The target is a phage head-tail joining protein from Bacillota.

Target sequence: MIADYLNQTATWKRTVGLNEYGEPITTSQTIKVRWEGKRRLVRDRQGQEVVSEARFFCLEEVQPGDIVEYGGREWPIIAVTEIPDLDGNIIYREVAC

Starting binder: NNNITPKERKEFIKEMTDYFDEVGDPDVFMDAVDEIRDAGNVSYAMLGTSVFFTVLLEKEKQQ

Backbone model:
């Protein structure tokens, strides 16, 4: 059931530094998501209300400032909500991008 | 995130669990959670999302 819900493939990208030419060094890995193209107002890290064009769920510890590639587009992550299970363990992420 | 008492939490979890069992469609369930969030009940919306993933995991473990 979870694997049937998180059944879409995306690429999670994170800038981890700069090379000797001042260019970003980016790591990437494949993750499983449930992607929804749904416009919503969210608050960014600075407390500003911004329009999010998509929302996805995933298990990985993605953060604002990371990029997710999905559907041939790169989507900057605006906000991440950590979702606990009913015992209080943080297992899921709801991500606005 | 205020004002969910332990009793209200237990009742909501049961209600949402029963609802998910009734509708069976994950997208229908999450639409209902989104309606709760859109109405301003952020704490209940998060709890509903927690129920969603918990029930989804339990159904995965069943036969």
């Amino acid at each position: 059931m979870i694997a049937d819900y998180l059944n879409q493939t995306a690429t999670w990208k994170r800038t981890v530094g700069l090379n000797e030419y001042g260019e970003p060094i980016t790591t990437s890995q494949t993750i499983k998501v449930r992607w929804e193209g749904k416009r919503r107002l969210v608050r960014d890290r600075q407390g500003q209300e911004v329009v999010s064009e998509a929302r996805f769920f995933c298990l990985e510890e993605v953060q604002p400032g990371d990029i997710v590639e999905y559907g041939g587009r790169e989507w900057p992550i605006i906000a991440v909500t950590e979702i606990p299970d009913l015992d209080g363990n943080i297992i899921y992420r709801e991500v606005a991008c | 995130n205020n004002n969910i008492t332990p009793k209200e939490r237990k009742e909501f979890i049961k209600e949402m669990t029963d609802y998910f069992d009734e509708v069976g469609d994950p997208d229908v369930f999450m639409d209902a959670v989104d309606e709760i969030r859109d109405a301003g009940n952020v704490s209940y919306a998060m709890l509903g999302t927690s129920v969603f993933f918990t029930v989804l995991l339990e159904k995965e473990k069943q036969q």

Every structure and effect below is computed, and none has been confirmed by experiment.

What does L47H+F53K do to the starting binder?

It brings a large predicted loss, so the starting design remains the baseline, the best design so far. There, binder F53 rests against target Y5, F57 and Y92, while binder L47 only grazes target L86. The mutant cannot be placed reliably on the target. A charged lysine among aromatic rings is the likelier cause, though the two substitutions are not separated.

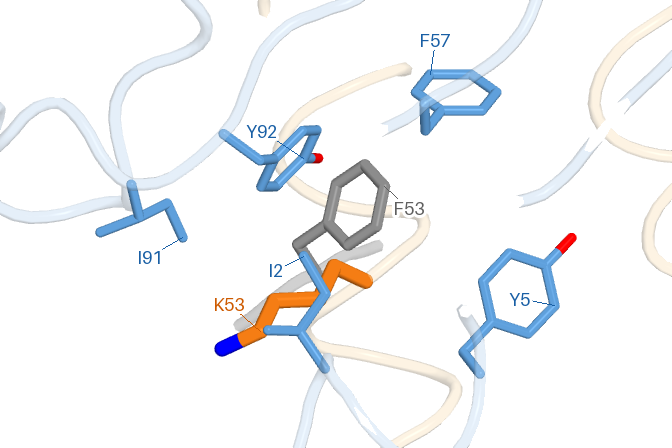
Binder F53K is shown with target Y5, F57 and Y92, with the old side chain gray, the new one orange and target residues blue. Each close-up shows one of several predicted models, with close polar atoms joined by dashes; some don't hold up in repeat predictions, and the text doesn't count them.

How does D34N+L47M fare?

The predicted effect is negative, and the baseline stays. Binder D34 forms salt bridges with target K38, R40 and R55, although the target's acidic E36 and E94 are also close. The mutant's binding arrangement is uncertain. Asparagine has a similar shape but no charge, so lost salt bridges may matter more than the change at the binder's peripheral position 47.

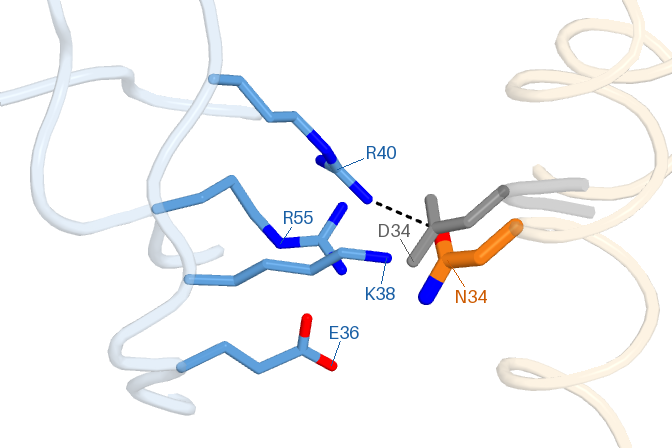
Binder D34N is shown with target E36, K38, R40 and R55.

What happens with E60I?

Predicted affinity rises, and this mutant becomes the baseline. Binder E60, late in helix 3, lies against target M1, whereas isoleucine reaches both M1 and I2. The extra nonpolar contact with the target's N-terminus may help in this particular sequence.

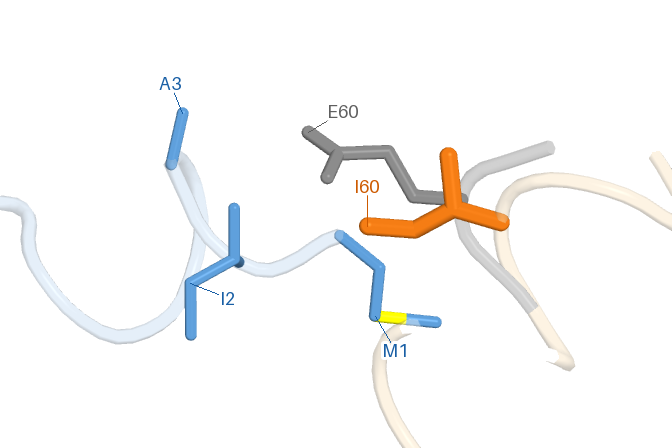
Binder E60I appears beside target M1, I2 and A3.

What is the effect of F53V+T54R?

The pair is predicted to be severely damaging and is dropped. In the baseline, binder F53 contacts target I2, Y5, F57 and Y92, and binder T54 touches target L86 and hydrogen-bonds to its backbone. No dependable complex emerges for the mutant. Valine is probably too short to replace the ring, and arginine may fit poorly beside a leucine.

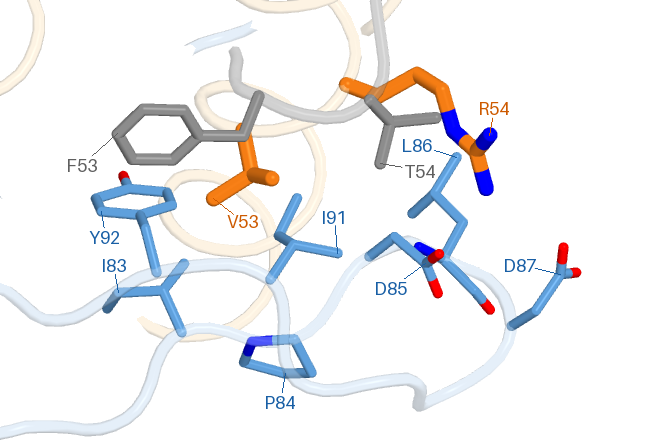
Binder F53V+T54R is shown with target I83, P84, L86 and Y92.

How does N1S+M46L compare with the baseline?

It gives a predicted gain, and both substitutions carry forward. Binder residue 1 sits in a loop and makes no lasting target contact in either form. In helix 3, binder M46 only brushes target T81, E82 and I83, while leucine settles against I83 and P84. That firmer hydrophobic packing is the likelier explanation, although M46L is not tested alone.

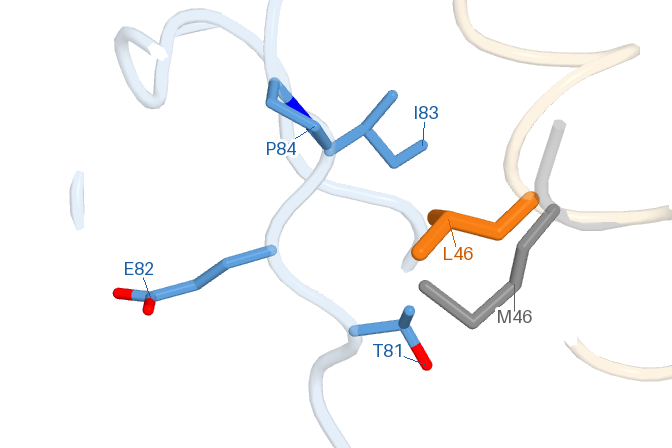
Binder M46L is shown with target T81, E82, I83 and P84.

What comes of S50M+T54H?

It is predicted to diminish binding, so the baseline holds. Binder S50 hydrogen-bonds to the backbone of target P84, and methionine trades that bond for packing against target I83, P84 and L86. Binder residue 54 touches target L86 either way.

Elsewhere, binder I13, L56 and I60 gain contacts, but binder L46 leaves target P84, and the hydrogen bonds from binder R9 and L57 to the target backbone disappear. The added packing may not repay the lost bonds.

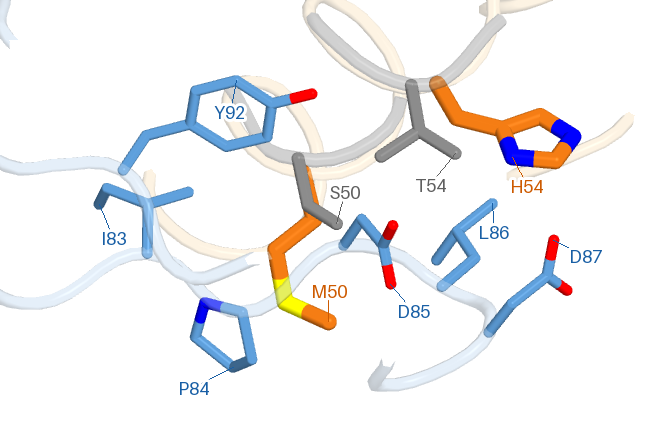
Binder S50M+T54H appears with target I83, P84 and L86.

What about L46I+F53T?

Predicted affinity falls sharply, and neither substitution is kept. In the baseline, binder L46 covers target I83 and P84, and binder F53 sits among the target's aromatic residues. The mutant's placement is too uncertain to read contacts from. A small, polar threonine seems a poor replacement for the ring, though isoleucine's different branching could contribute.

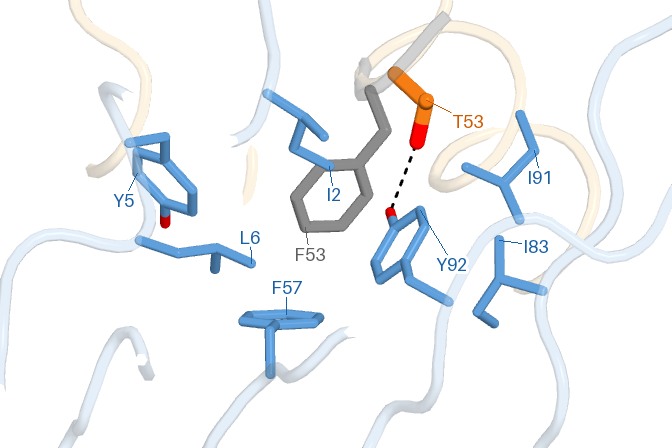
Binder F53T is shown with target I2, Y5, F57 and Y92.

How does the binder respond to R37M+E58L?

The result is a predicted loss, leaving the baseline in place. Binder R37, in helix 2, forms a salt bridge with target E94 despite lying near target R40 and R55. Methionine touches target R40 but cannot make that bridge, which may explain the loss. Binder E58 only skims target M1 and I2, and leucine there finds no stable contact. The backbone hydrogen bond between binder L57 and target M1 also goes.

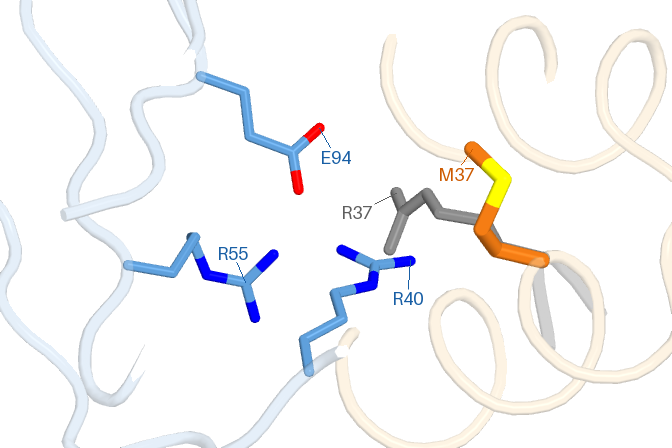
Binder R37M is shown with target R40, R55 and E94.

What does D34W do?

Its predicted effect is strongly negative, and it is set aside. Binder D34 lies against target R40 and pairs its charge with target K38, R40 and R55. With tryptophan, no reliable binding arrangement is found. This single substitution shows that the position matters, probably through lost charge, added bulk or both.

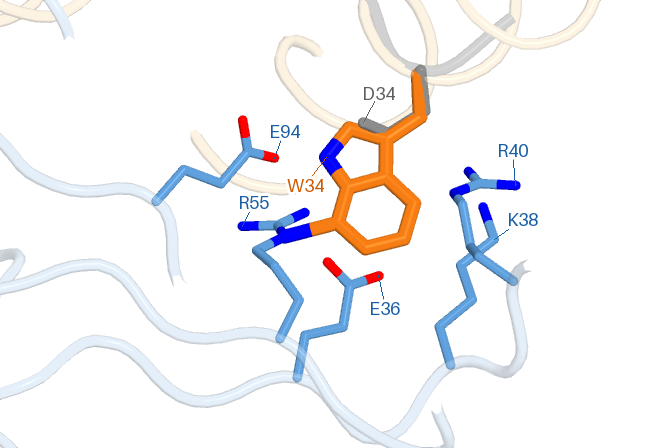
Binder D34W appears with target E36, K38, R40, R55 and E94.

How does P26I turn out?

Predicted affinity falls, so proline stays. Binder P26, in helix 2, rests on target Y5, and isoleucine reaches target I2 as well. Binder I13 also gains contact with target L86. However, binder F53 loses target I2, and binder L57 loses both target Y5 and its backbone bond to target M1. The local gain seems to come at the expense of helix 3.

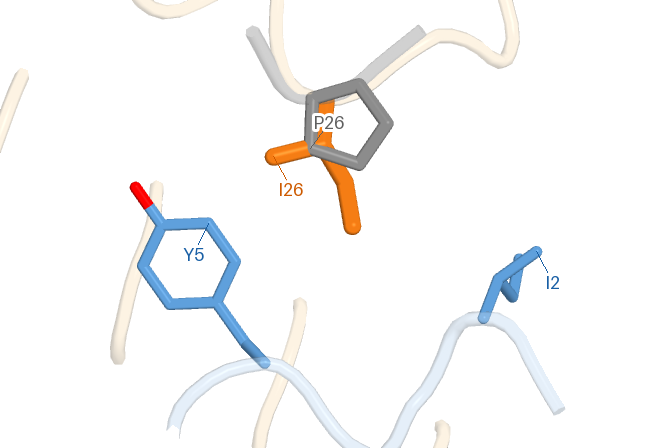
Binder P26I is shown beside target I2 and Y5.

What follows from D34N+F53Y?

A large predicted loss follows, and the baseline is unchanged. The substitutions alter both the salt-bridging aspartate and the central aromatic ring of the binder, and the mutant has no trustworthy placement. Tyrosine keeps the ring but adds a hydroxyl that the site may not accommodate. Since the charge at position 34 disappears too, the blame cannot be divided.

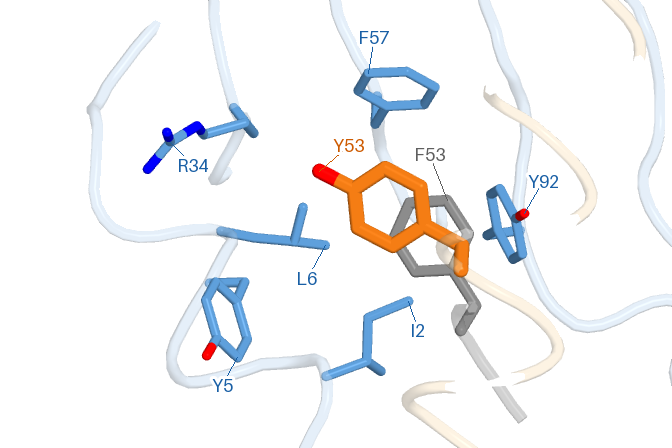
Binder F53Y is shown with target Y5, R34, F57 and Y92.

What does T49L+T54A change?

It is predicted to boost binding and becomes the baseline. Binder T49 contacts target I83, while leucine spans target I83 and F57. Alanine at binder position 54 keeps the contact with target L86.

Binder I13, R37 and F53 gain packing against target L86, R40 and I83, respectively, while binder L57 loses target Y5 and its backbone bond to target M1. Leucine plausibly covers the hydrophobic strand surface better than threonine, though alanine's preference for helices may also help.

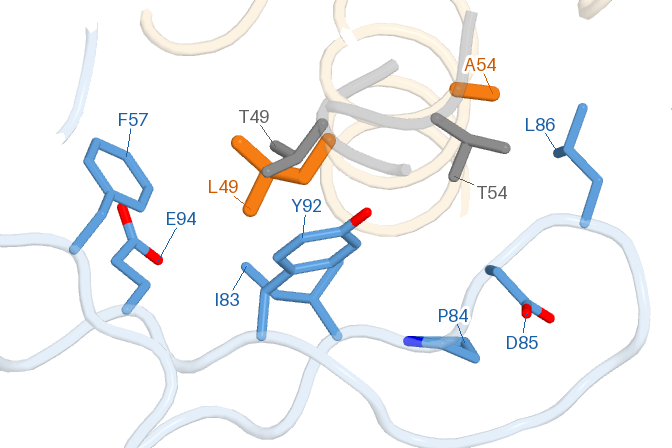
Binder T49L+T54A appears with target F57, I83 and L86.

What happens with I60E?

It is predicted to be advantageous and joins the baseline, restoring the starting residue. Binder I60 touches target M1 and I2, whereas glutamate touches only M1. These contacts do not explain why the opposite substitution was also favored earlier. The preference may depend on the rest of the binder, which has changed in between.

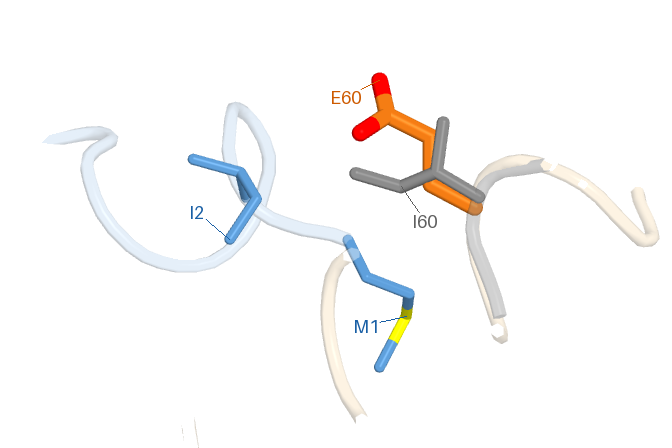
Binder I60E is shown beside target M1 and I2.

How does F52V fare?

Predicted affinity falls steeply, and phenylalanine is retained. Binder F52 leans on target Y5, but valine makes no consistent target contact. Binder M30 picks up a contact with that tyrosine, apparently too little to replace the packing between two rings.

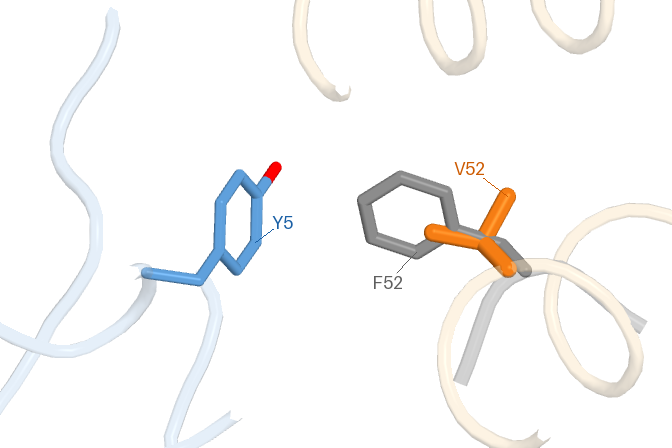
Binder F52V is shown with target Y5.

What is the effect of R9L+Q63A?

It is predicted to be highly damaging and is not kept. Binder R9 reaches from helix 1 to hydrogen-bond with the backbone of target L86. Leucine's side chain cannot donate that bond and has no regular contact with the target. At the binder's C-terminus, Q63 makes no lasting contact and alanine just grazes target M1, so the lost arginine bond is the more plausible cause.

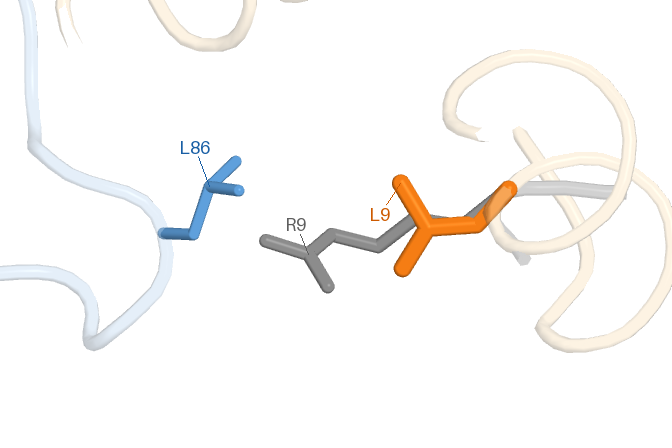
Binder R9L appears beside target L86.

What does L49N do?

It produces a large predicted loss, and the baseline stands. Binder L49 contacts target F57 and I83, while asparagine keeps only I83. Like the original threonine, asparagine is polar and misses target F57, which suggests that this site favors a nonpolar side chain able to reach both residues.

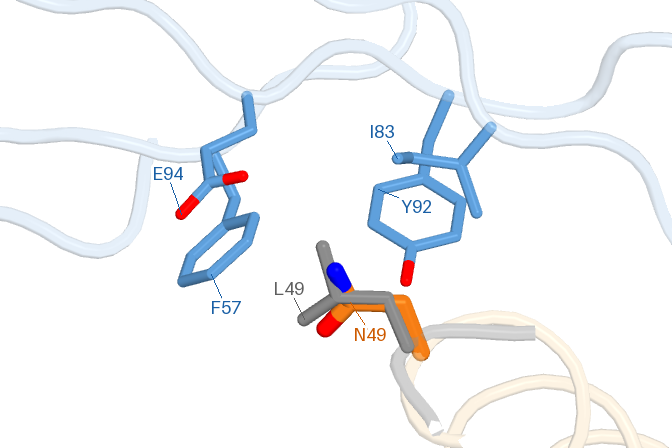
Binder L49N is shown with target F57, I83, Y92 and E94.

Which design comes out best overall?

It is the starting binder with N1S+M46L+T49L+T54A, with position 60 back at glutamate. It shows a large predicted gain over the start, and its interface is modelled with confidence.

Final binder: SNNITPKERKEFIKEMTDYFDEVGDPDVFMDAVDEIRDAGNVSYALLGLSVFFAVLLEKEKQQ

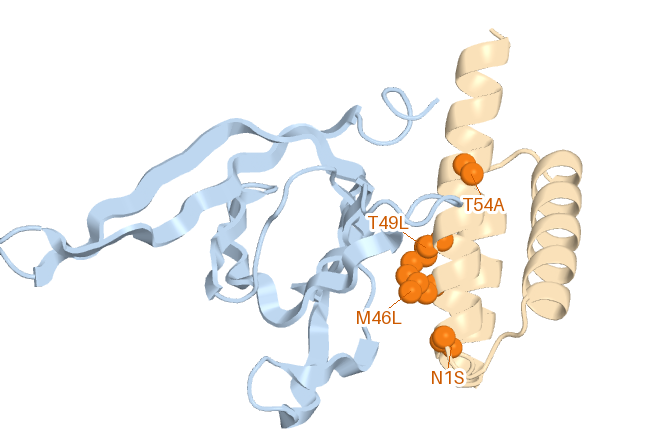
The whole final complex is shown with the target pale blue, the binder pale orange and the side chains that differ from the start as orange spheres.

What does this target want from a binder?

The predictions favor a hydrophobic face on binder helix 3. That means phenylalanine at 52 against target Y5, phenylalanine at 53 among target Y5, F57, I83 and Y92, and leucine at 49 across target F57 and I83. Leucine at binder position 46 and a small alanine at 54 also appear suitable, although these, like position 53, are tested only in paired substitutions.

Around that face, the predictions favor keeping specific polar contacts. Binder D34 pairs with target K38 and R55, binder R37 pairs with target E94, and binder R9 and S50 hydrogen-bond to the target backbone at L86 and P84, respectively. Binder position 60 shows no consistent preference.

The predictions argue against shrinking either phenylalanine, making position 49 or 53 more polar, putting a neutral or bulky residue at 34, or replacing P26 with isoleucine. They also discourage trading a salt bridge or a side chain's hydrogen bond at positions 9, 37 or 50 for a nonpolar residue, even one that adds packing.